The target is a Rieske domain-containing protein from Actinomycetota.

Target sequence: MTAEASFQITDVEPPQSGQVTETSIDGRDLVVWKTEKGELCAMEARCPHQWTHLAYEGVVVGEEIICTTHFWRFSTTGKGCKENLKGRRDPKGDIEVMPCYEKNGKIWIAVGEEGDD

Starting minibinder sequence: DLEDAFRQFQRLLREILENNDDDDDDDAAADFAAALLELLENPDGTASDILRAFIRFLSRNSDKFSEETIEELQKAFRQLLRAFRAYRREHQ

All structures and binding outcomes described here are computed predictions, not measurements.

The first mutant combines R52N, S62G and R78Y and is predicted to be very harmful. In the starting design, R52 on helix 3 forms a salt bridge with target E36 and rests against target V61, S62 touches target L85, and R78 on helix 4 lies against target T68. The mutant has no reliable bound position. Asparagine is too short and uncharged to replace that salt bridge, a plausible cause, though the three swaps cannot be separated. The start remains the working design.

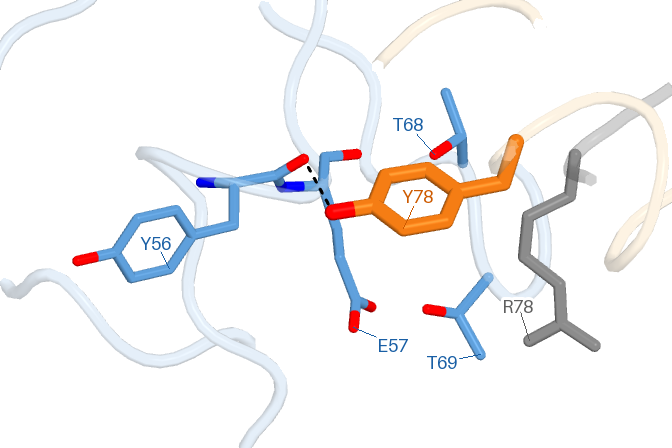
R78Y near target Y56, E57, T68 and T69, with the old side chain gray, the new one orange and target residues blue. These views use one predicted model apiece and draw its polar contacts as dashes; the discussion ignores those that don't recur across predictions.

R56Q, D63G and Q74K together are predicted to be harmless, but bring no gain and are not kept. Binder position 56 has no lasting target contact either way. Glycine at the end of helix 3 gives up D63's salt bridge to target K86, which suggests that this pair is dispensable. On helix 4, K74 lies against target F71 as the glutamine did, while bringing a like charge close to target K82.

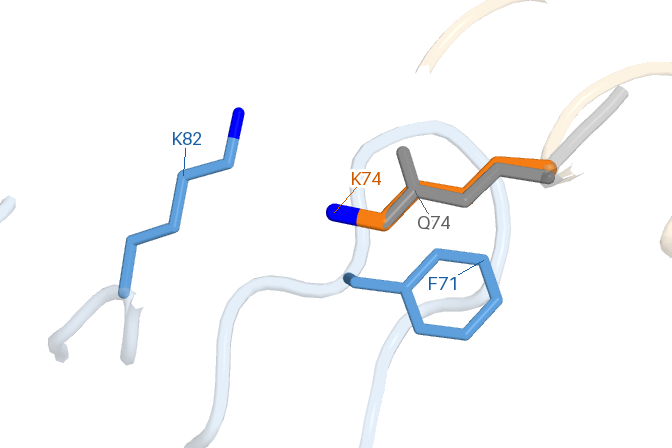
Q74K beside target F71 and K82.

Pairing D63W with R82Y is predicted to be severely harmful, and both are dropped. Aromatic rings replace the charges that paired binder D63 with target K86 and binder R82, on helix 4, with target E57, and no dependable complex forms. Since the D63 bridge was lost without cost before, suspicion falls on the missing R82 bridge or on the bulk of tryptophan.

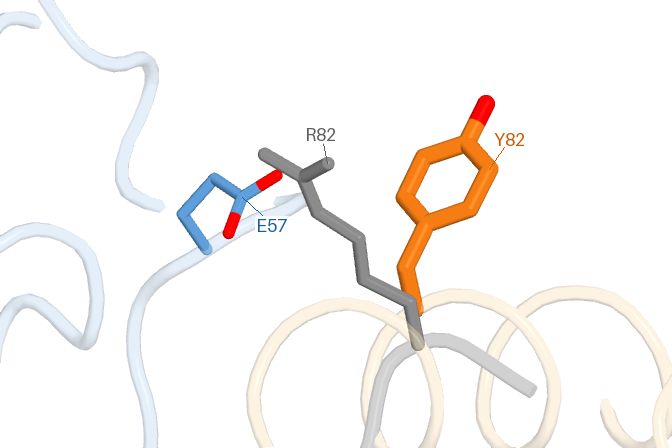
R82Y beside target E57.

For L58E, I70V and R78L, the prediction is again very harmful, so the working design stands. Binder L58 on helix 3 and I70 on helix 4 both lean on target L85, while R78 meets target T68. The mutant does not dock convincingly. Placing a carboxylate against a leucine could be costly, as could removing a polar group beside the target's threonines.

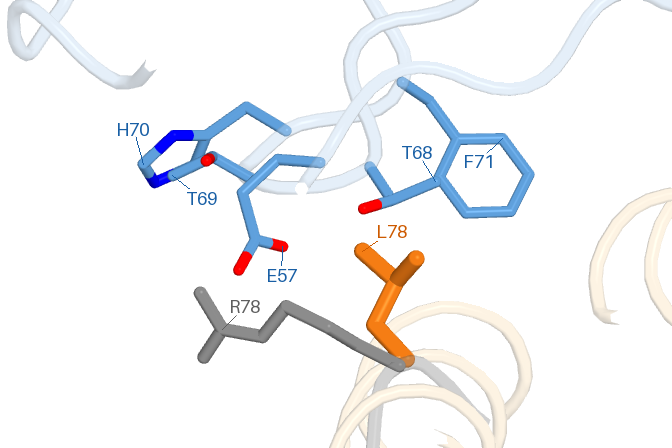
R78L near target E57, T68, T69, H70 and F71.

The mutant with I70V and R85Y is predicted to be harmful and is set aside. Valine still reaches target L85, and binder R78 gains a hydrogen bond to the backbone of target T69. However, R85 on helix 4 had donated hydrogen bonds to the backbone of target Y56 and G58, whereas tyrosine only grazes those residues and V59. Arginine's long reach and multiple donors suit backbone carbonyls, so their loss is the likelier explanation.

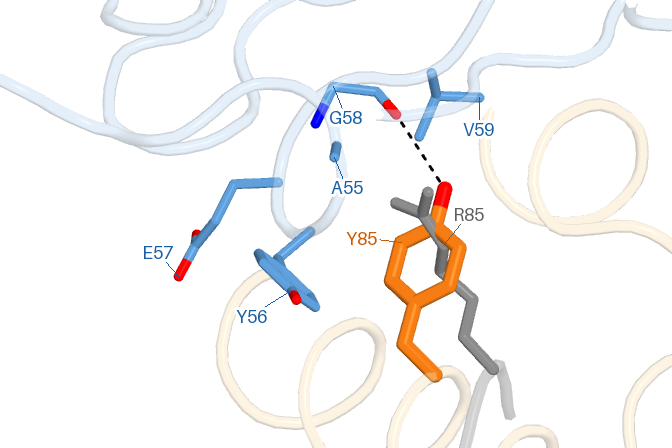
R85Y near target A55, Y56, E57, G58 and V59.

I55G, Q74M and R78L are predicted to be strongly harmful as a set, and none is retained. Binder I55 only brushed target I66 and R73, but glycine there may destabilize helix 3. The other swaps put hydrophobic side chains where polar ones met target F71 and T68. With no trustworthy bound structure, the cause stays open.

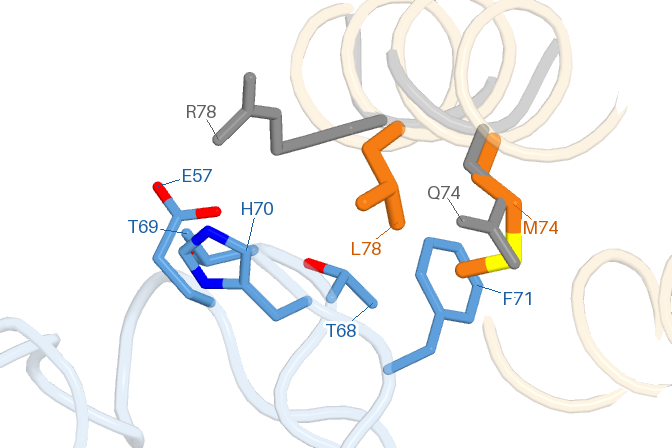
R78L and Q74M, laid onto the earlier design's pose, near target E57, T68, T69, H70 and F71.

Next come R52Y and D63E, predicted to be very harmful and likewise discarded. The binder loses its defined placement on the target. Glutamate preserves the charge that faced target K86, at a position that has already tolerated glycine. Tyrosine, by contrast, cannot form R52's salt bridge with target E36, making that swap the stronger suspect.

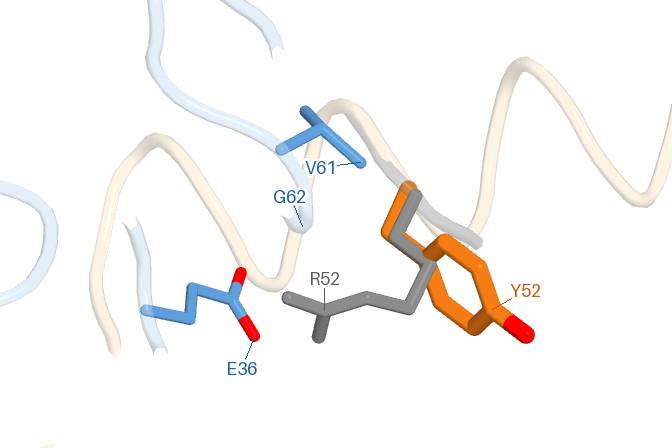
R52Y near target E36, V61 and G62.

A mutant carrying S48F, S62I and R78H is predicted to be highly harmful, leaving the working design unchanged. On helix 3, S48 hydrogen-bonds to the backbone of target V60. Phenylalanine removes the hydroxyl and probably crowds that strand. The serine against target L85 also becomes bulkier, and the arginine against target T68 shorter, but no credible binding arrangement emerges to distinguish these effects.

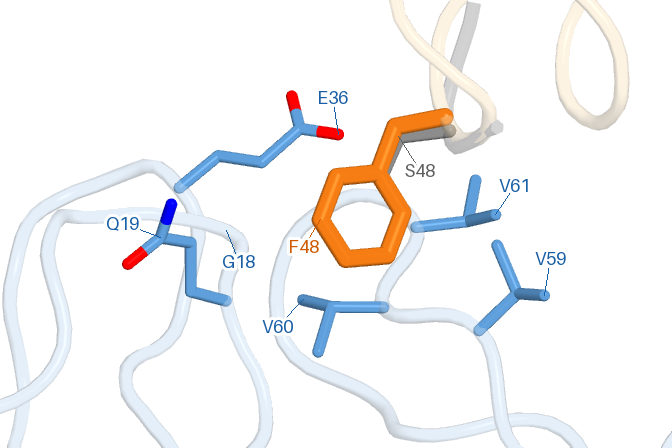
S48F, laid onto the earlier design's pose, near target G18, Q19, E36, V59, V60 and V61.

I70A with R78H is predicted to be helpful, and this mutant becomes the working design. Where arginine simply lay against target T68, histidine hydrogen-bonds to target E57 and to T68's side chain and backbone, while fitting against T68 and T69. A compact ring that can donate and accept hydrogen bonds seems suited to this polar patch, so the previous mutant's trouble more likely came from its serine swaps.

Alanine 70 still touches target L85. Binder E67 now settles against that leucine and hydrogen-bonds to its backbone, binder L58 draws away from it, and binder L51 reaches target T68. The smaller alanine may permit this adjustment, although neither swap can take sole credit.

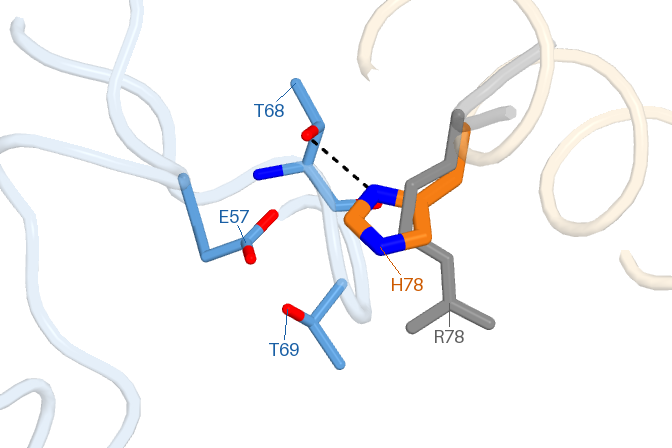
R78H beside target E57, T68 and T69.

Adding G45A, Q74K and F77M is predicted to be helpful too, and all three join the working design. The contacts do not explain the gain. Binder position 45, in a loop, makes no steady target contact, K74 meets target F71 as glutamine did, and M77 on helix 4 skims that ring as phenylalanine did. Binder H78 even loses its hydrogen bonds to target T68, and binder L51 its contact there. Q74K appeared earlier in a neutral mutant, so the benefit may depend on its new surroundings or on the other swaps.

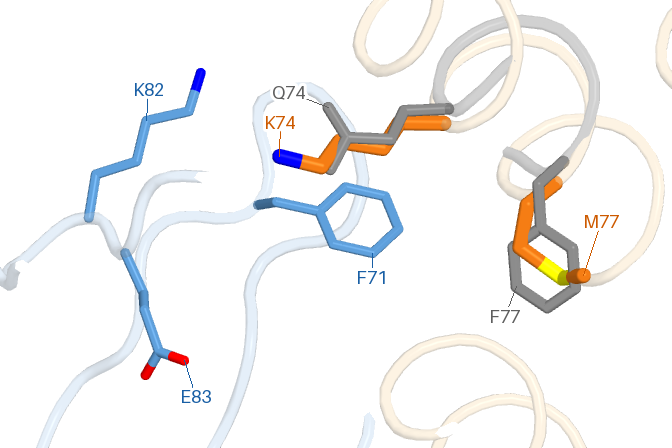
Q74K and F77M near target F71, K82 and E83.

D4M and A76R are predicted to be harmless without helping, and are left out. These positions, on helices 1 and 4, do not engage the target before or after. Binder H78 switches its hydrogen bond from target E57 to T68, apparently an even trade.

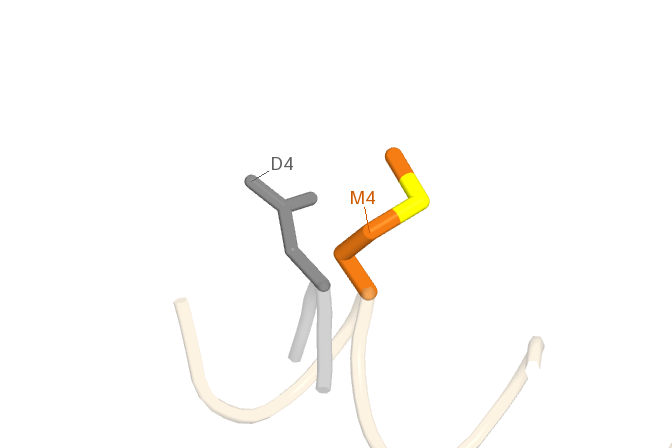
D4M, with no target residue close enough to be drawn.

With Q10E and F65L, the predicted effect is neutral, so the working design stays. Position 10 on helix 1 makes no lasting target contact. In the binder's loop between helices 3 and 4, leucine meets target L85 more fully than phenylalanine did, yet this brings no overall benefit. Binder H78 again exchanges target E57 for T68.

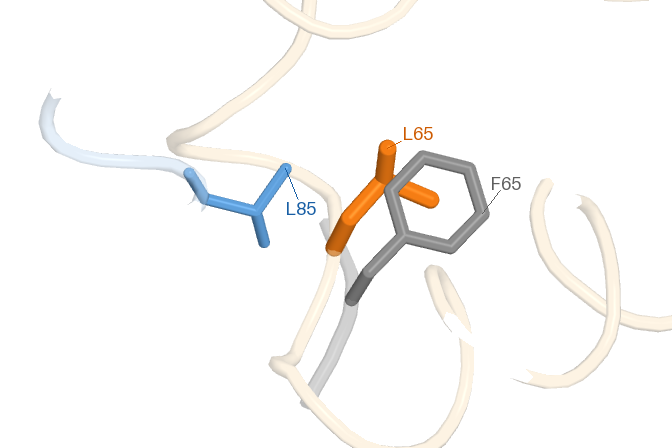
F65L beside target L85.

The combination of R52M, L58G and K74E is predicted to be very harmful and is rejected. Methionine keeps R52's contact with target V61 but loses the salt bridge to E36. Glycine, like the leucine before it, hardly reaches target L85, and may weaken helix 3. E74 keeps target F71 and adds N84 and L85, including a hydrogen bond to the L85 backbone. Binder F54 also gains target L85, but binder E67 lets go of it and binder S62 shifts to target K86. The new contacts evidently do not compensate, and the lost R52 charge is a recurring suspect.

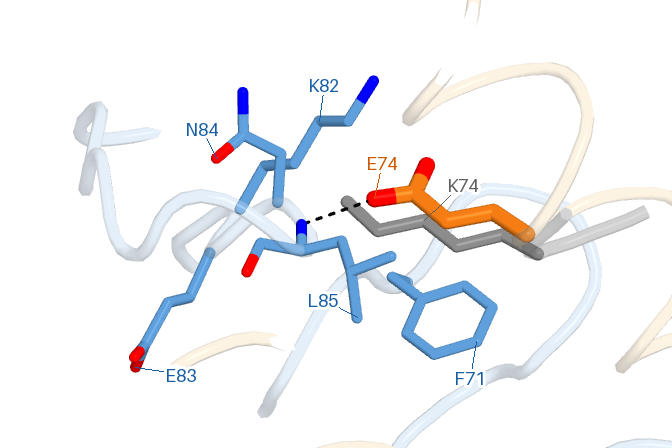
K74E near target F71, K82, E83, N84 and L85.

Swapping in E3M and S62A is predicted to be harmless, though neither is carried forward. Position 3 on helix 1 has no steady target partner, and alanine touches target L85 just as serine did, suggesting that the hydroxyl is unnecessary there.

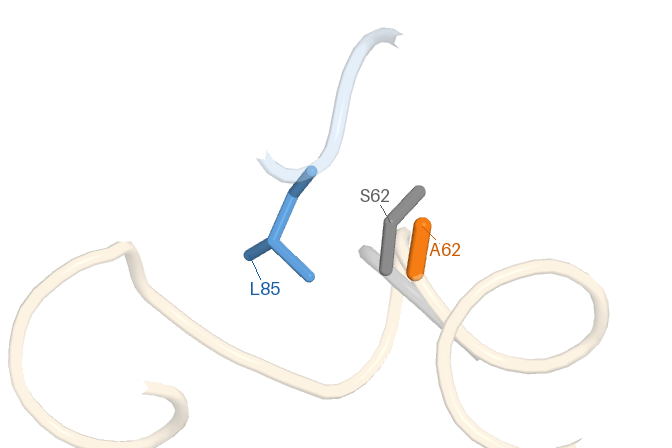
S62A beside target L85.

L51M plus E67L is predicted to do great harm and is not adopted. On helix 3, L51 sits among target V59, V61, I66 and F71. Methionine trades I66 for T68, and neighboring binder R52 slips off target V61, so branched leucine may fit this hydrophobic patch better. Meanwhile, leucine 67 on helix 4 loses the glutamate's contacts with target N84 and L85, including the backbone hydrogen bond. Either change could account for the damage.

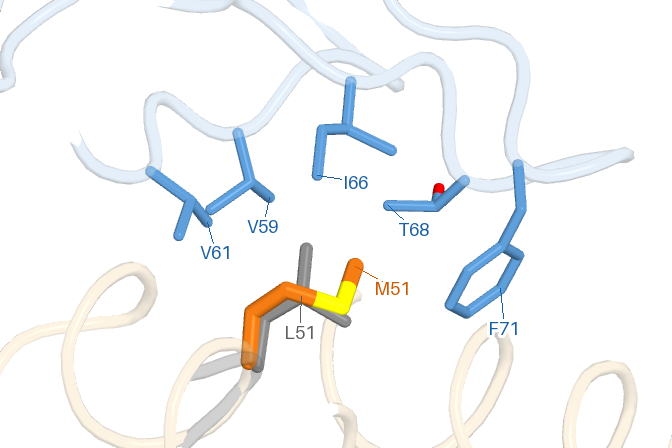
L51M among target V59, V61, I66, T68 and F71.

F9L, S48A and R60D together are predicted to be harmful, and the working design is retained. Binder positions 9 and 60 make no consistent target contact, though they could affect the fold. Alanine 48 cannot form serine's hydrogen bond to the backbone of target V60 and only brushes the surrounding residues, while binder R52 again leaves target V61. The missing hydroxyl is the most direct explanation.

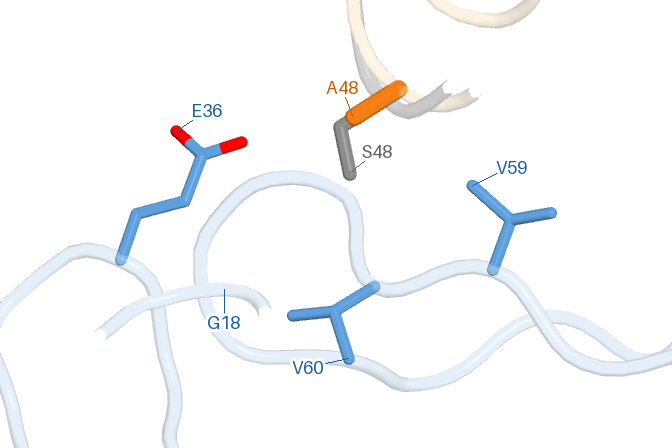
S48A near target G18, E36, V59 and V60.

The best design carries G45A, I70A, Q74K, F77M and R78H. It is predicted to bind far better than the start, with a confidently modelled interface.

Final sequence: DLEDAFRQFQRLLREILENNDDDDDDDAAADFAAALLELLENPDATASDILRAFIRFLSRNSDKFSEETAEELKKAMHQLLRAFRAYRREHQ

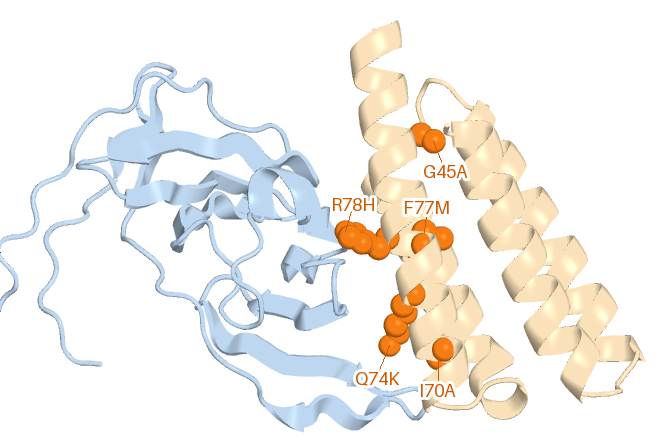
The final complex, with the target pale blue, the binder pale orange and side chains that differ from the start as orange spheres.

For this target, the predictions favor a hydrophobic center ringed by specific polar contacts, though every inference rests on combined swaps. Helix 3 supplies the center: A47 against target V59, L51 among target V59, V61, I66 and F71, and F54 against target F71. Beside it, they favor a small hydroxyl at binder position 48 for the target V60 backbone and arginine at 52 for target E36.

On helix 4, the favored arrangement has histidine at 78 for target E57, T68 and T69, arginine at 82 for target E57, and arginine at 85 for the backbone of target Y56 and G58. Target L85 is well served by small side chains at binder positions 62 and 70 and a glutamate at 67 that bonds to its backbone. Binder K74 on target F71, binder L81 on target T68, and a salt bridge from binder E71 to target K82 complete the modelled interface.

The predictions argue against removing the binder's arginines at 52, 82 and 85, replacing S48, L51 or E67, putting leucine or tyrosine at 78, or introducing glycine at 55 or 58. The salt bridge from binder D63 appears optional, and the tested surface swaps away from the target offer no clear gain.